A binder for this Hpt domain-containing protein from Pleomorphomonas faces a mixed chemical problem. The site is largely helical, with greasy side chains and bare glycine backbone lying among charged and polar groups. Covering nonpolar surface is generally favorable, but polar groups buried along the way need partners to replace their water.

Target: MNDDERMNGSPIDLRHLAEQTFGNAELEAEVLRLFLKQSRDCLDRLSATPDAGIAHLLLGSARGIGARAVAEAASALESALLRGSDGGADLVRLREAVAAATAFVEARLGGRG

Starting binder: SEEEEEKERERLEYEGQIELMEVIVRFVIRKKGVSEEELEEIEEAYEAVLEAAEKVEGFPEKYEEAMRVLRRIFNSN

Folding the sequences together gives this model.
């Protein structure tokens, strides 16, 4: 049973998140809402104008809450932009990672839960 | 140079963690009604984190220390 907690498949590292939020559900909710707002704002800006600094801001925010796939995709986009690439494929992957993390976070904040 | 570029990358990463810590600091102060002494402890620890990030020196250690202070105060009263 506990072996099914493999890191594969979860958008958010919940053990890391619990460590950062002292195991407190109200604080966790505030932190997750900050992430939702920032990831949405960053993606809107990146979609309008590729910007390595904005990709990096999202990378740091994602690492802070344990959104590992978002952090990896943001890092890849940042690297591509710093190389002078347009980053288009990396932006697609980042958007997909953020969508998955967003769905997970929204479910955890729970419409009815 | 490579050293300057590496430091800049580290600073940018720390900015995300600092923003998270700012939310945590505000939450602890608002919800717990911290004493004046506890507020000073939190402020000193947070300032040490900001200094470590600016200098790109000792950030993980200062971050963990600040988190220990915040956790202790949050759980005490």
């Amino acid at each position: 049973m506990n072996d099914d907690e493999r890191m594969n498949g979860s958008p958010i590292d919940l053990r890391h998140l619990a460590e950062q939020t002292f195991g407190n559900a109200e604080l966790e909710a505030e932190v997750l809402r900050l992430f939702l707002k920032q990831s949405r704002d960053c993606l809107d800006r990146l979609s309008a104008t590729p910007d390595a600094g904005i990709a990096h801001l999202l990378l740091g925010s994602a690492r802070g809450i344990g959104a590992r796939a978002v952090a990896e995709a943001a890092s890849a986009l940042e690297s591509a932009l710093l190389r002078g690439s347009d980053g288009g494929a990396d932006l697609v992957r980042l958007r997909e990672a953020v969508a998955a993390a967003t769905a997970f976070v929204e479910a955890r904040l729970g419409g009815r839960g | 140079s490579e050293e300057e570029e590496e430091k800049e990358r580290e600073r940018l990463e720390y900015e995300g963690q600092i923003e998270l810590m700012e939310v945590i600091v505000r939450f602890v102060i608002r919800k717990k009604g911290v004493s004046e002494e506890e507020l000073e402890e939190i402020e000193e620890a947070y300032e040490a984190v900001l200094e470590a990030a600016e200098k790109v020196e000792g950030f993980p250690e200062k971050y963990e220390e600040a988190m220990r202070v915040l956790r202790r105060i949050f759980n005490s009263n």

Structures and outcomes here all come from computation, with nothing tested at the bench. Each mutant is built from and compared with the incumbent, the best design so far.

What do G16T, I24W and F27N do together? Predicted binding is far weaker. In the binder's first helix, Ile24 packs against target Phe22 and Leu27, and Phe27 against target Asn24, Glu26, Leu27 and Glu30. Added bulk at 16 and 24 and the missing ring are all suspects, but the mutant has no reliable pose to examine.

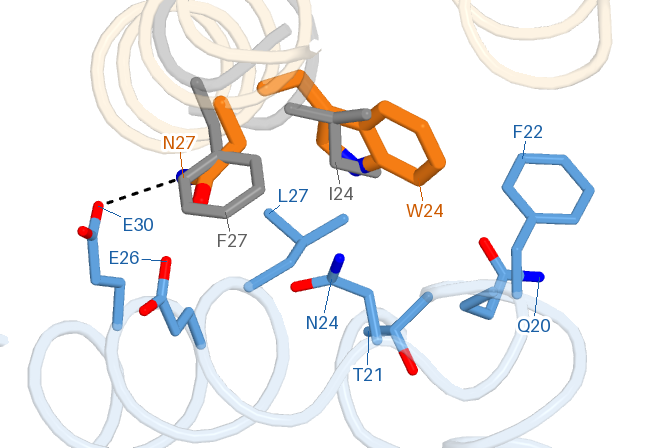
I24W and F27N near target Phe22, Asn24 and Leu27, with old side chains gray, new ones orange and target residues blue. Dashes in these pictures mark polar contacts in a single prediction; the text counts only contacts that most of the models share.

How does L12S fare with I24N? Predicted affinity decreases sharply. Ser12 settles against target His56, while the binder's Asn24 hydrogen-bonds to the target's Gln20 backbone but leaves Phe22. An amide is probably a poor substitute for isoleucine on this greasy patch.

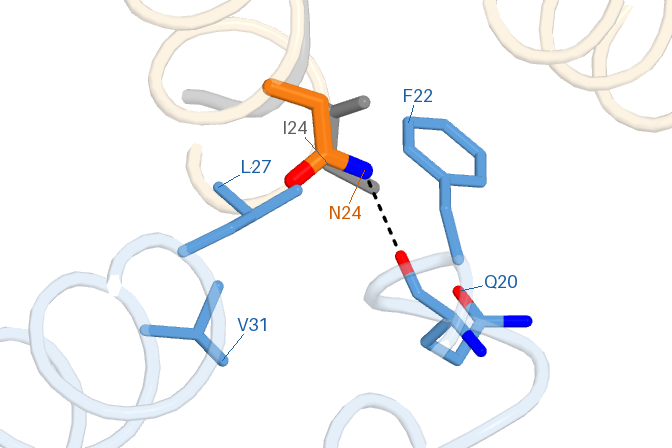
I24N with target Gln20, Phe22 and Leu27.

What about F27Q with K31Y? The mutant underperforms badly in silico. Gln27 keeps only target Leu27 and Glu30. Replacing Lys31, in the binder's loop, removes a salt bridge to target Glu26, and binder Arg30 loses its bridge to Glu30.

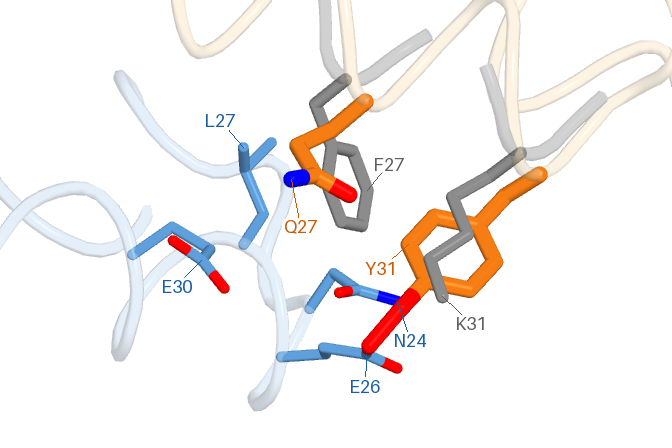
F27Q and K31Y near target Glu26 and Glu30.

Where do F27M, K31A and R71V lead? Computed binding goes down steeply. Arg71, on the binder's third helix, normally packs against target Phe22 and hydrogen-bonds to the target's Glu19 backbone, which valine's side chain cannot do. The modelled pose is too uncertain to assign blame.

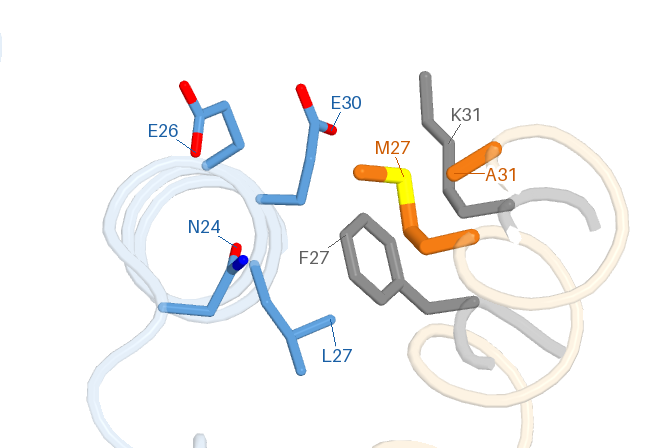
F27M and K31A near target Glu26 and Leu27.

What follows from L20H and L70A? Predicted binding is weaker. His20 retains leucine's contacts with target Val31 and Gly64 and adds Ile65, while Ala70 still touches target Phe22. Partly burying a polar ring, or covering Phe22 with less carbon, may be the cost.

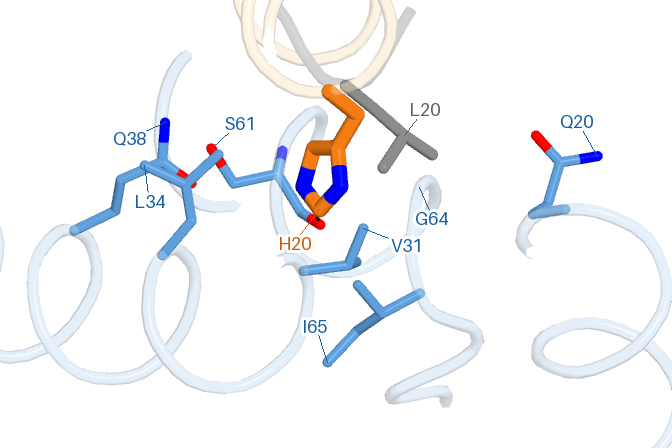
L20H among target Val31, Gly64 and Ile65.

And F27L with L70K? Predicted affinity falls a long way, and no dependable pose emerges. The mutations remove an aromatic ring and put a charge where leucine meets target Phe22; either could be responsible.

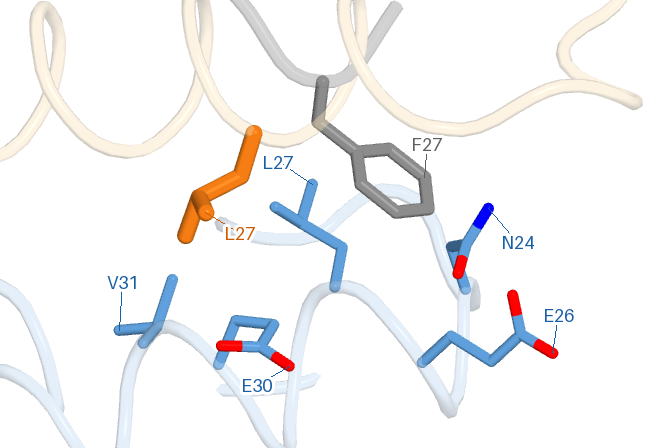
F27L near target Leu27 and Glu30.

How do L12S and L70V combine? This mutant underperforms in silico. Ser12 only grazes target Gly53 and Leu57. Val70 stays on target Phe22, but binder Met67 loses target Gln20, so a shorter side chain may loosen the third helix's fit.

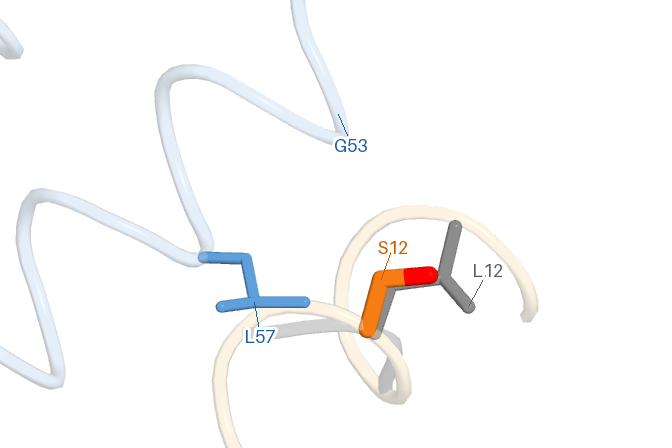
L12S near target Gly53 and Leu57, with the old binder laid onto the new pose.

What comes of L20Y, F27L and F74Y? Computed binding drops heavily. Tyr20 trades target Gly64 for Gln20 and Ile65, and the binder's Leu27 misses target Asn24 and Glu26. Tyr74 adds a hydrogen bond to target Asn24 and binder Arg9 pairs with target Glu78, but the salt bridges from binder Arg30 and Lys31 disappear.

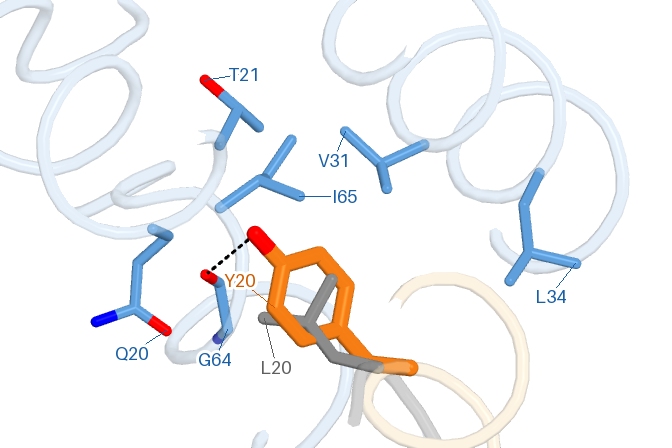
L20Y among target Gln20, Val31 and Ile65.

What happens with L12M and F27M? Predicted binding is much weaker. Met12 reaches target Leu57, but Met27 loses target Asn24, and binder Arg30 parts from Glu30. A flexible chain may not reproduce the ring's broad, flat contact.

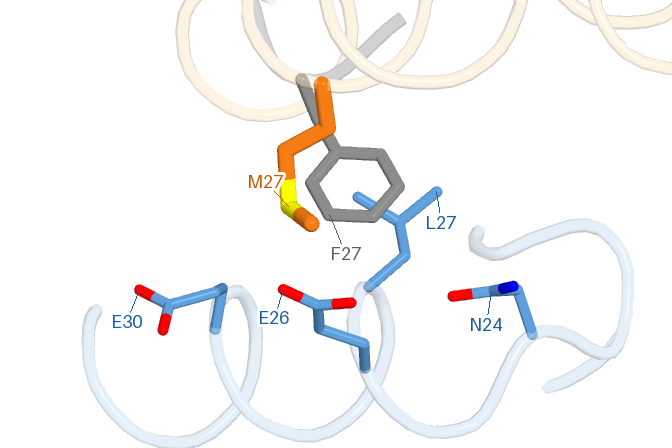
F27M near target Asn24, Glu26 and Leu27.

How does E13S do alongside F27K? Predicted affinity decreases. Ser13 makes a backbone hydrogen bond to target His56 but gives up glutamate's salt bridge with Arg63. Lys27 pairs with target Glu26 while binder Lys31 stops doing so, apparently just exchanging one bridge for another.

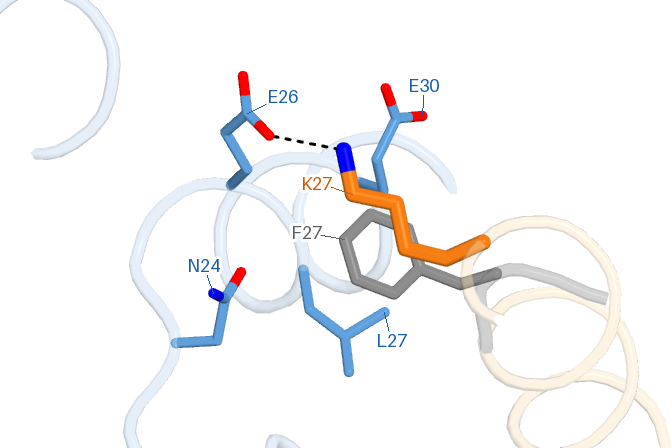
F27K beside target Glu26 and Leu27.

What is the effect of E13V and L20G? Computed binding goes down. Val13 merely brushes target Leu59, Gly60 and Arg63, with no charge to offer the arginine. Gly20 has no side chain to reach target Val31 and may also destabilize the binder's helix.

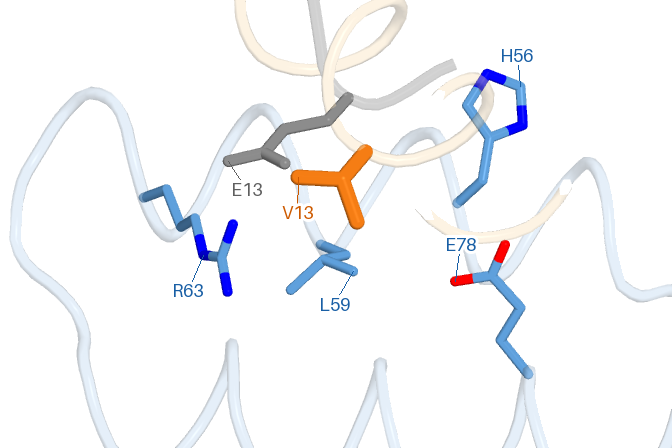
E13V near target His56, Leu59 and Arg63.

And E19L with F27I? The mutant underperforms by a wide margin in silico. Leu19 cannot keep glutamate's hydrogen bond to target Gln38. Ile27 loses target Asn24 and Glu26, and binder Arg30's salt bridge goes too, so both polar contacts and packing suffer.

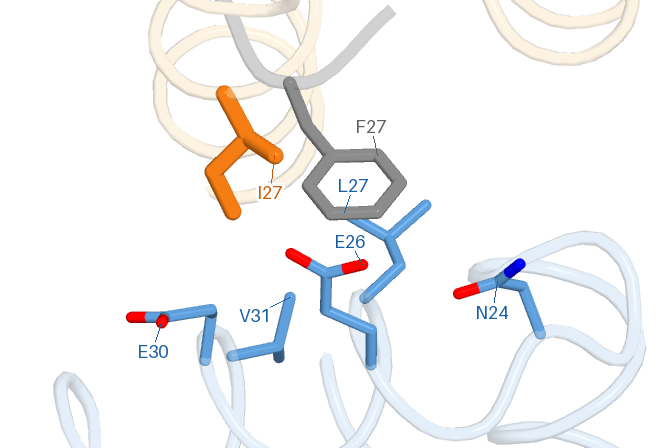
F27I near target Leu27 and Glu30.

What do L12Q and F27Y bring? Predicted binding is weaker. Gln12 rests on target Gly53. Tyr27 preserves most of the ring's packing and hydrogen-bonds to target Asn24, though it leaves Glu30. These contacts do not clearly explain the decline.

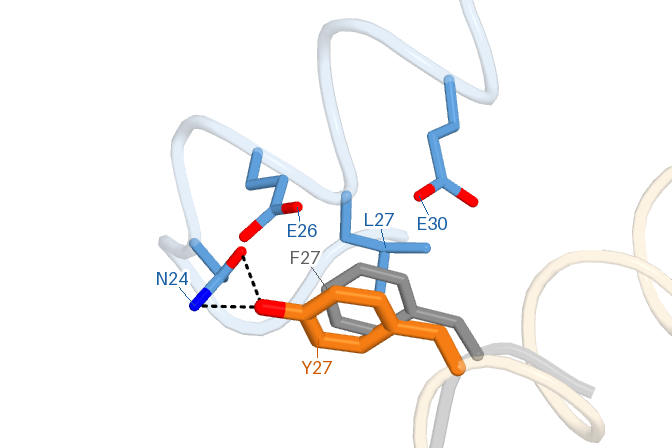
F27Y beside target Asn24, Glu26 and Leu27.

How do E10L and G16A fare? Predicted affinity increases, and this mutant becomes the incumbent. Leu10 only skims target His56. Where glycine scarcely reached target Ser61, Ala16 packs against both Gly60 and Ser61. Its methyl plausibly fills a shallow gap and steadies the helix, though the two mutations are not tested separately.

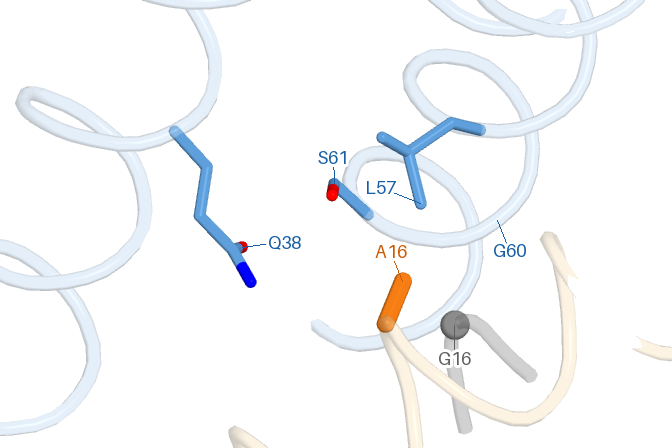
G16A against target Gly60 and Ser61.

What happens on adding L20Q and F74Y? Computed binding goes up, and both are carried forward. The binder's Gln20 leaves target Val31 and Gly64, packs on Leu34 and hydrogen-bonds to Gln38 and the Ser61 backbone. Unlike histidine or tyrosine here, it finds polar partners, which may repay its burial. Tyr74 keeps its packing on target Phe22 and Asn24 and adds a hydrogen bond to the latter.

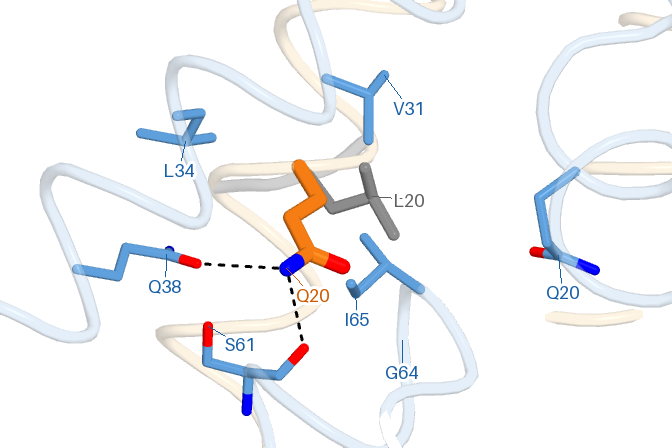
L20Q with target Leu34, Gln38 and Ser61.

What about Q17M, P60D and I73V? The mutant outperforms the incumbent in silico and replaces it. Met17 lies against target Gly60 and Arg63, where glutamine hardly touched. Asp60, on the third helix, forms a salt bridge with that arginine, which thus gains both nonpolar cover and another countercharge. Val73 makes no lasting target contact, and the individual contributions remain unresolved.

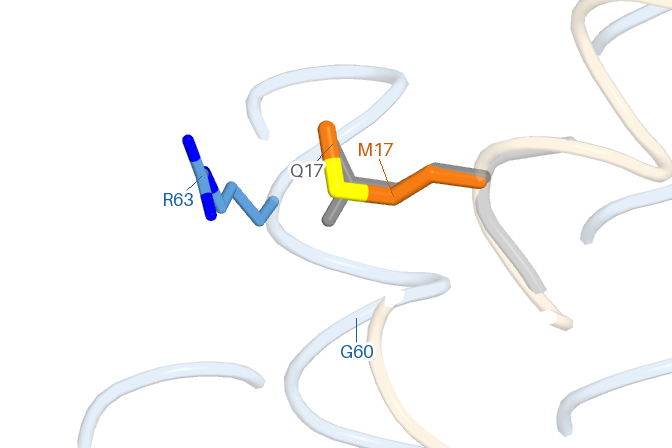
Q17M against target Gly60 and Arg63.

Where do E13Q and R71N lead? Predicted binding is about the same, so the incumbent stays. Gln13 replaces the salt bridge to target Arg63 with a hydrogen bond and retains His56. Asn71 still packs on target Phe22 but loses the bond to the target's Glu19 backbone. Neither original charge appears essential in this setting.

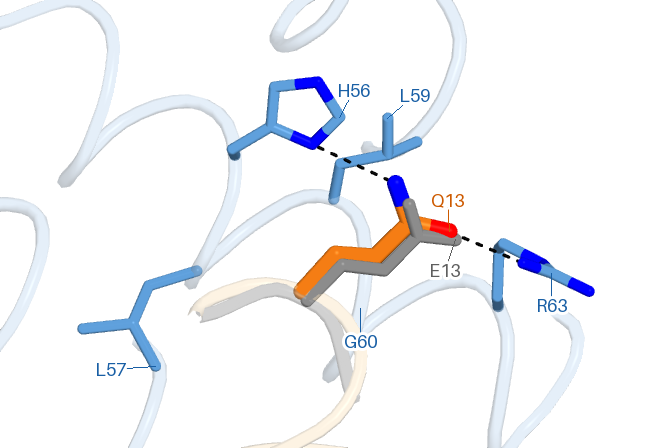
E13Q with target His56 and Arg63.

What do F27Y and M67K do? Predicted affinity is essentially unchanged, and neither is kept. Tyr27 maintains the ring's packing and adds hydrogen bonds to target Asn24 and Glu26, while Lys67 and binder Leu70 both lose target Phe22. Gains and losses may cancel.

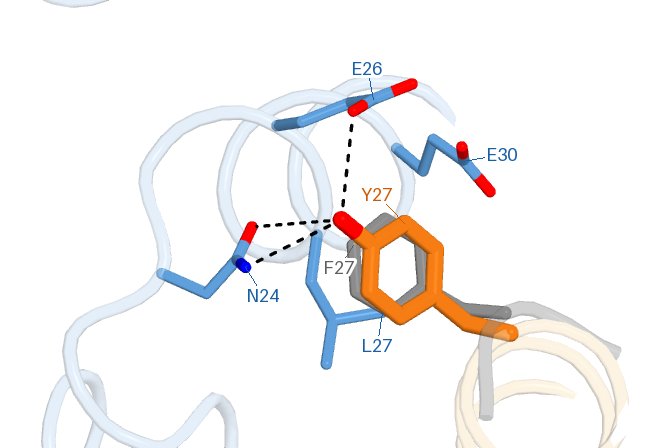
F27Y with target Asn24, Glu26 and Leu27.

The best design carries E10L, G16A, Q17M, L20Q, P60D, I73V and F74Y. Its modelled interface is confident, and its predicted binding is far stronger than the starting binder's.

Final binder: SEEEEEKERLRLEYEAMIEQMEVIVRFVIRKKGVSEEELEEIEEAYEAVLEAAEKVEGFDEKYEEAMRVLRRVYNSN

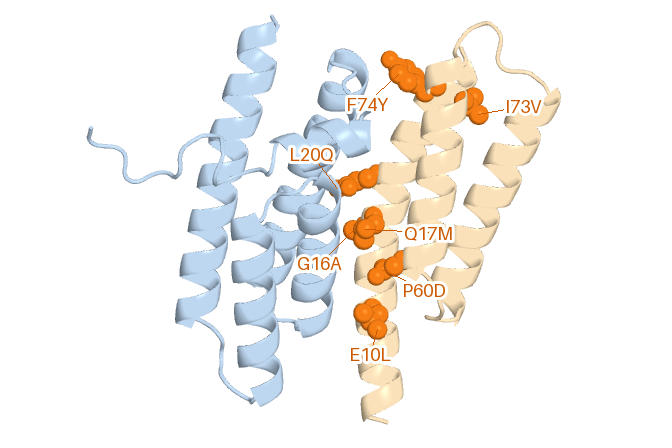
The final complex, with the target pale blue, the binder pale orange and side chains that differ from the start as orange spheres.

What does this target want? Since mutations come in groups, each preference is an inference. On the binder's first helix, the predictions favor alanine at 16 against target Gly60 and Ser61, methionine at 17 beside Arg63, and glutamine at 20 bonding to Gln38 and Ser61. Position 13 suits glutamate or glutamine, which engage target His56 and Arg63, while binder Glu19 serves target Gln38 and binder Arg30 meets the target's glutamates. Isoleucine at 24 and an aromatic ring at 27 cover target Leu27.

On the third helix, the predictions favor aspartate at 60 facing target Arg63, with Met67, Leu70 and Tyr74 gathered around target Phe22. Avoid nonaromatic residues at 27, rings or glycine at 20, asparagine or tryptophan at 24, and small or charged replacements at 70: every mutant carrying one has weaker predicted binding.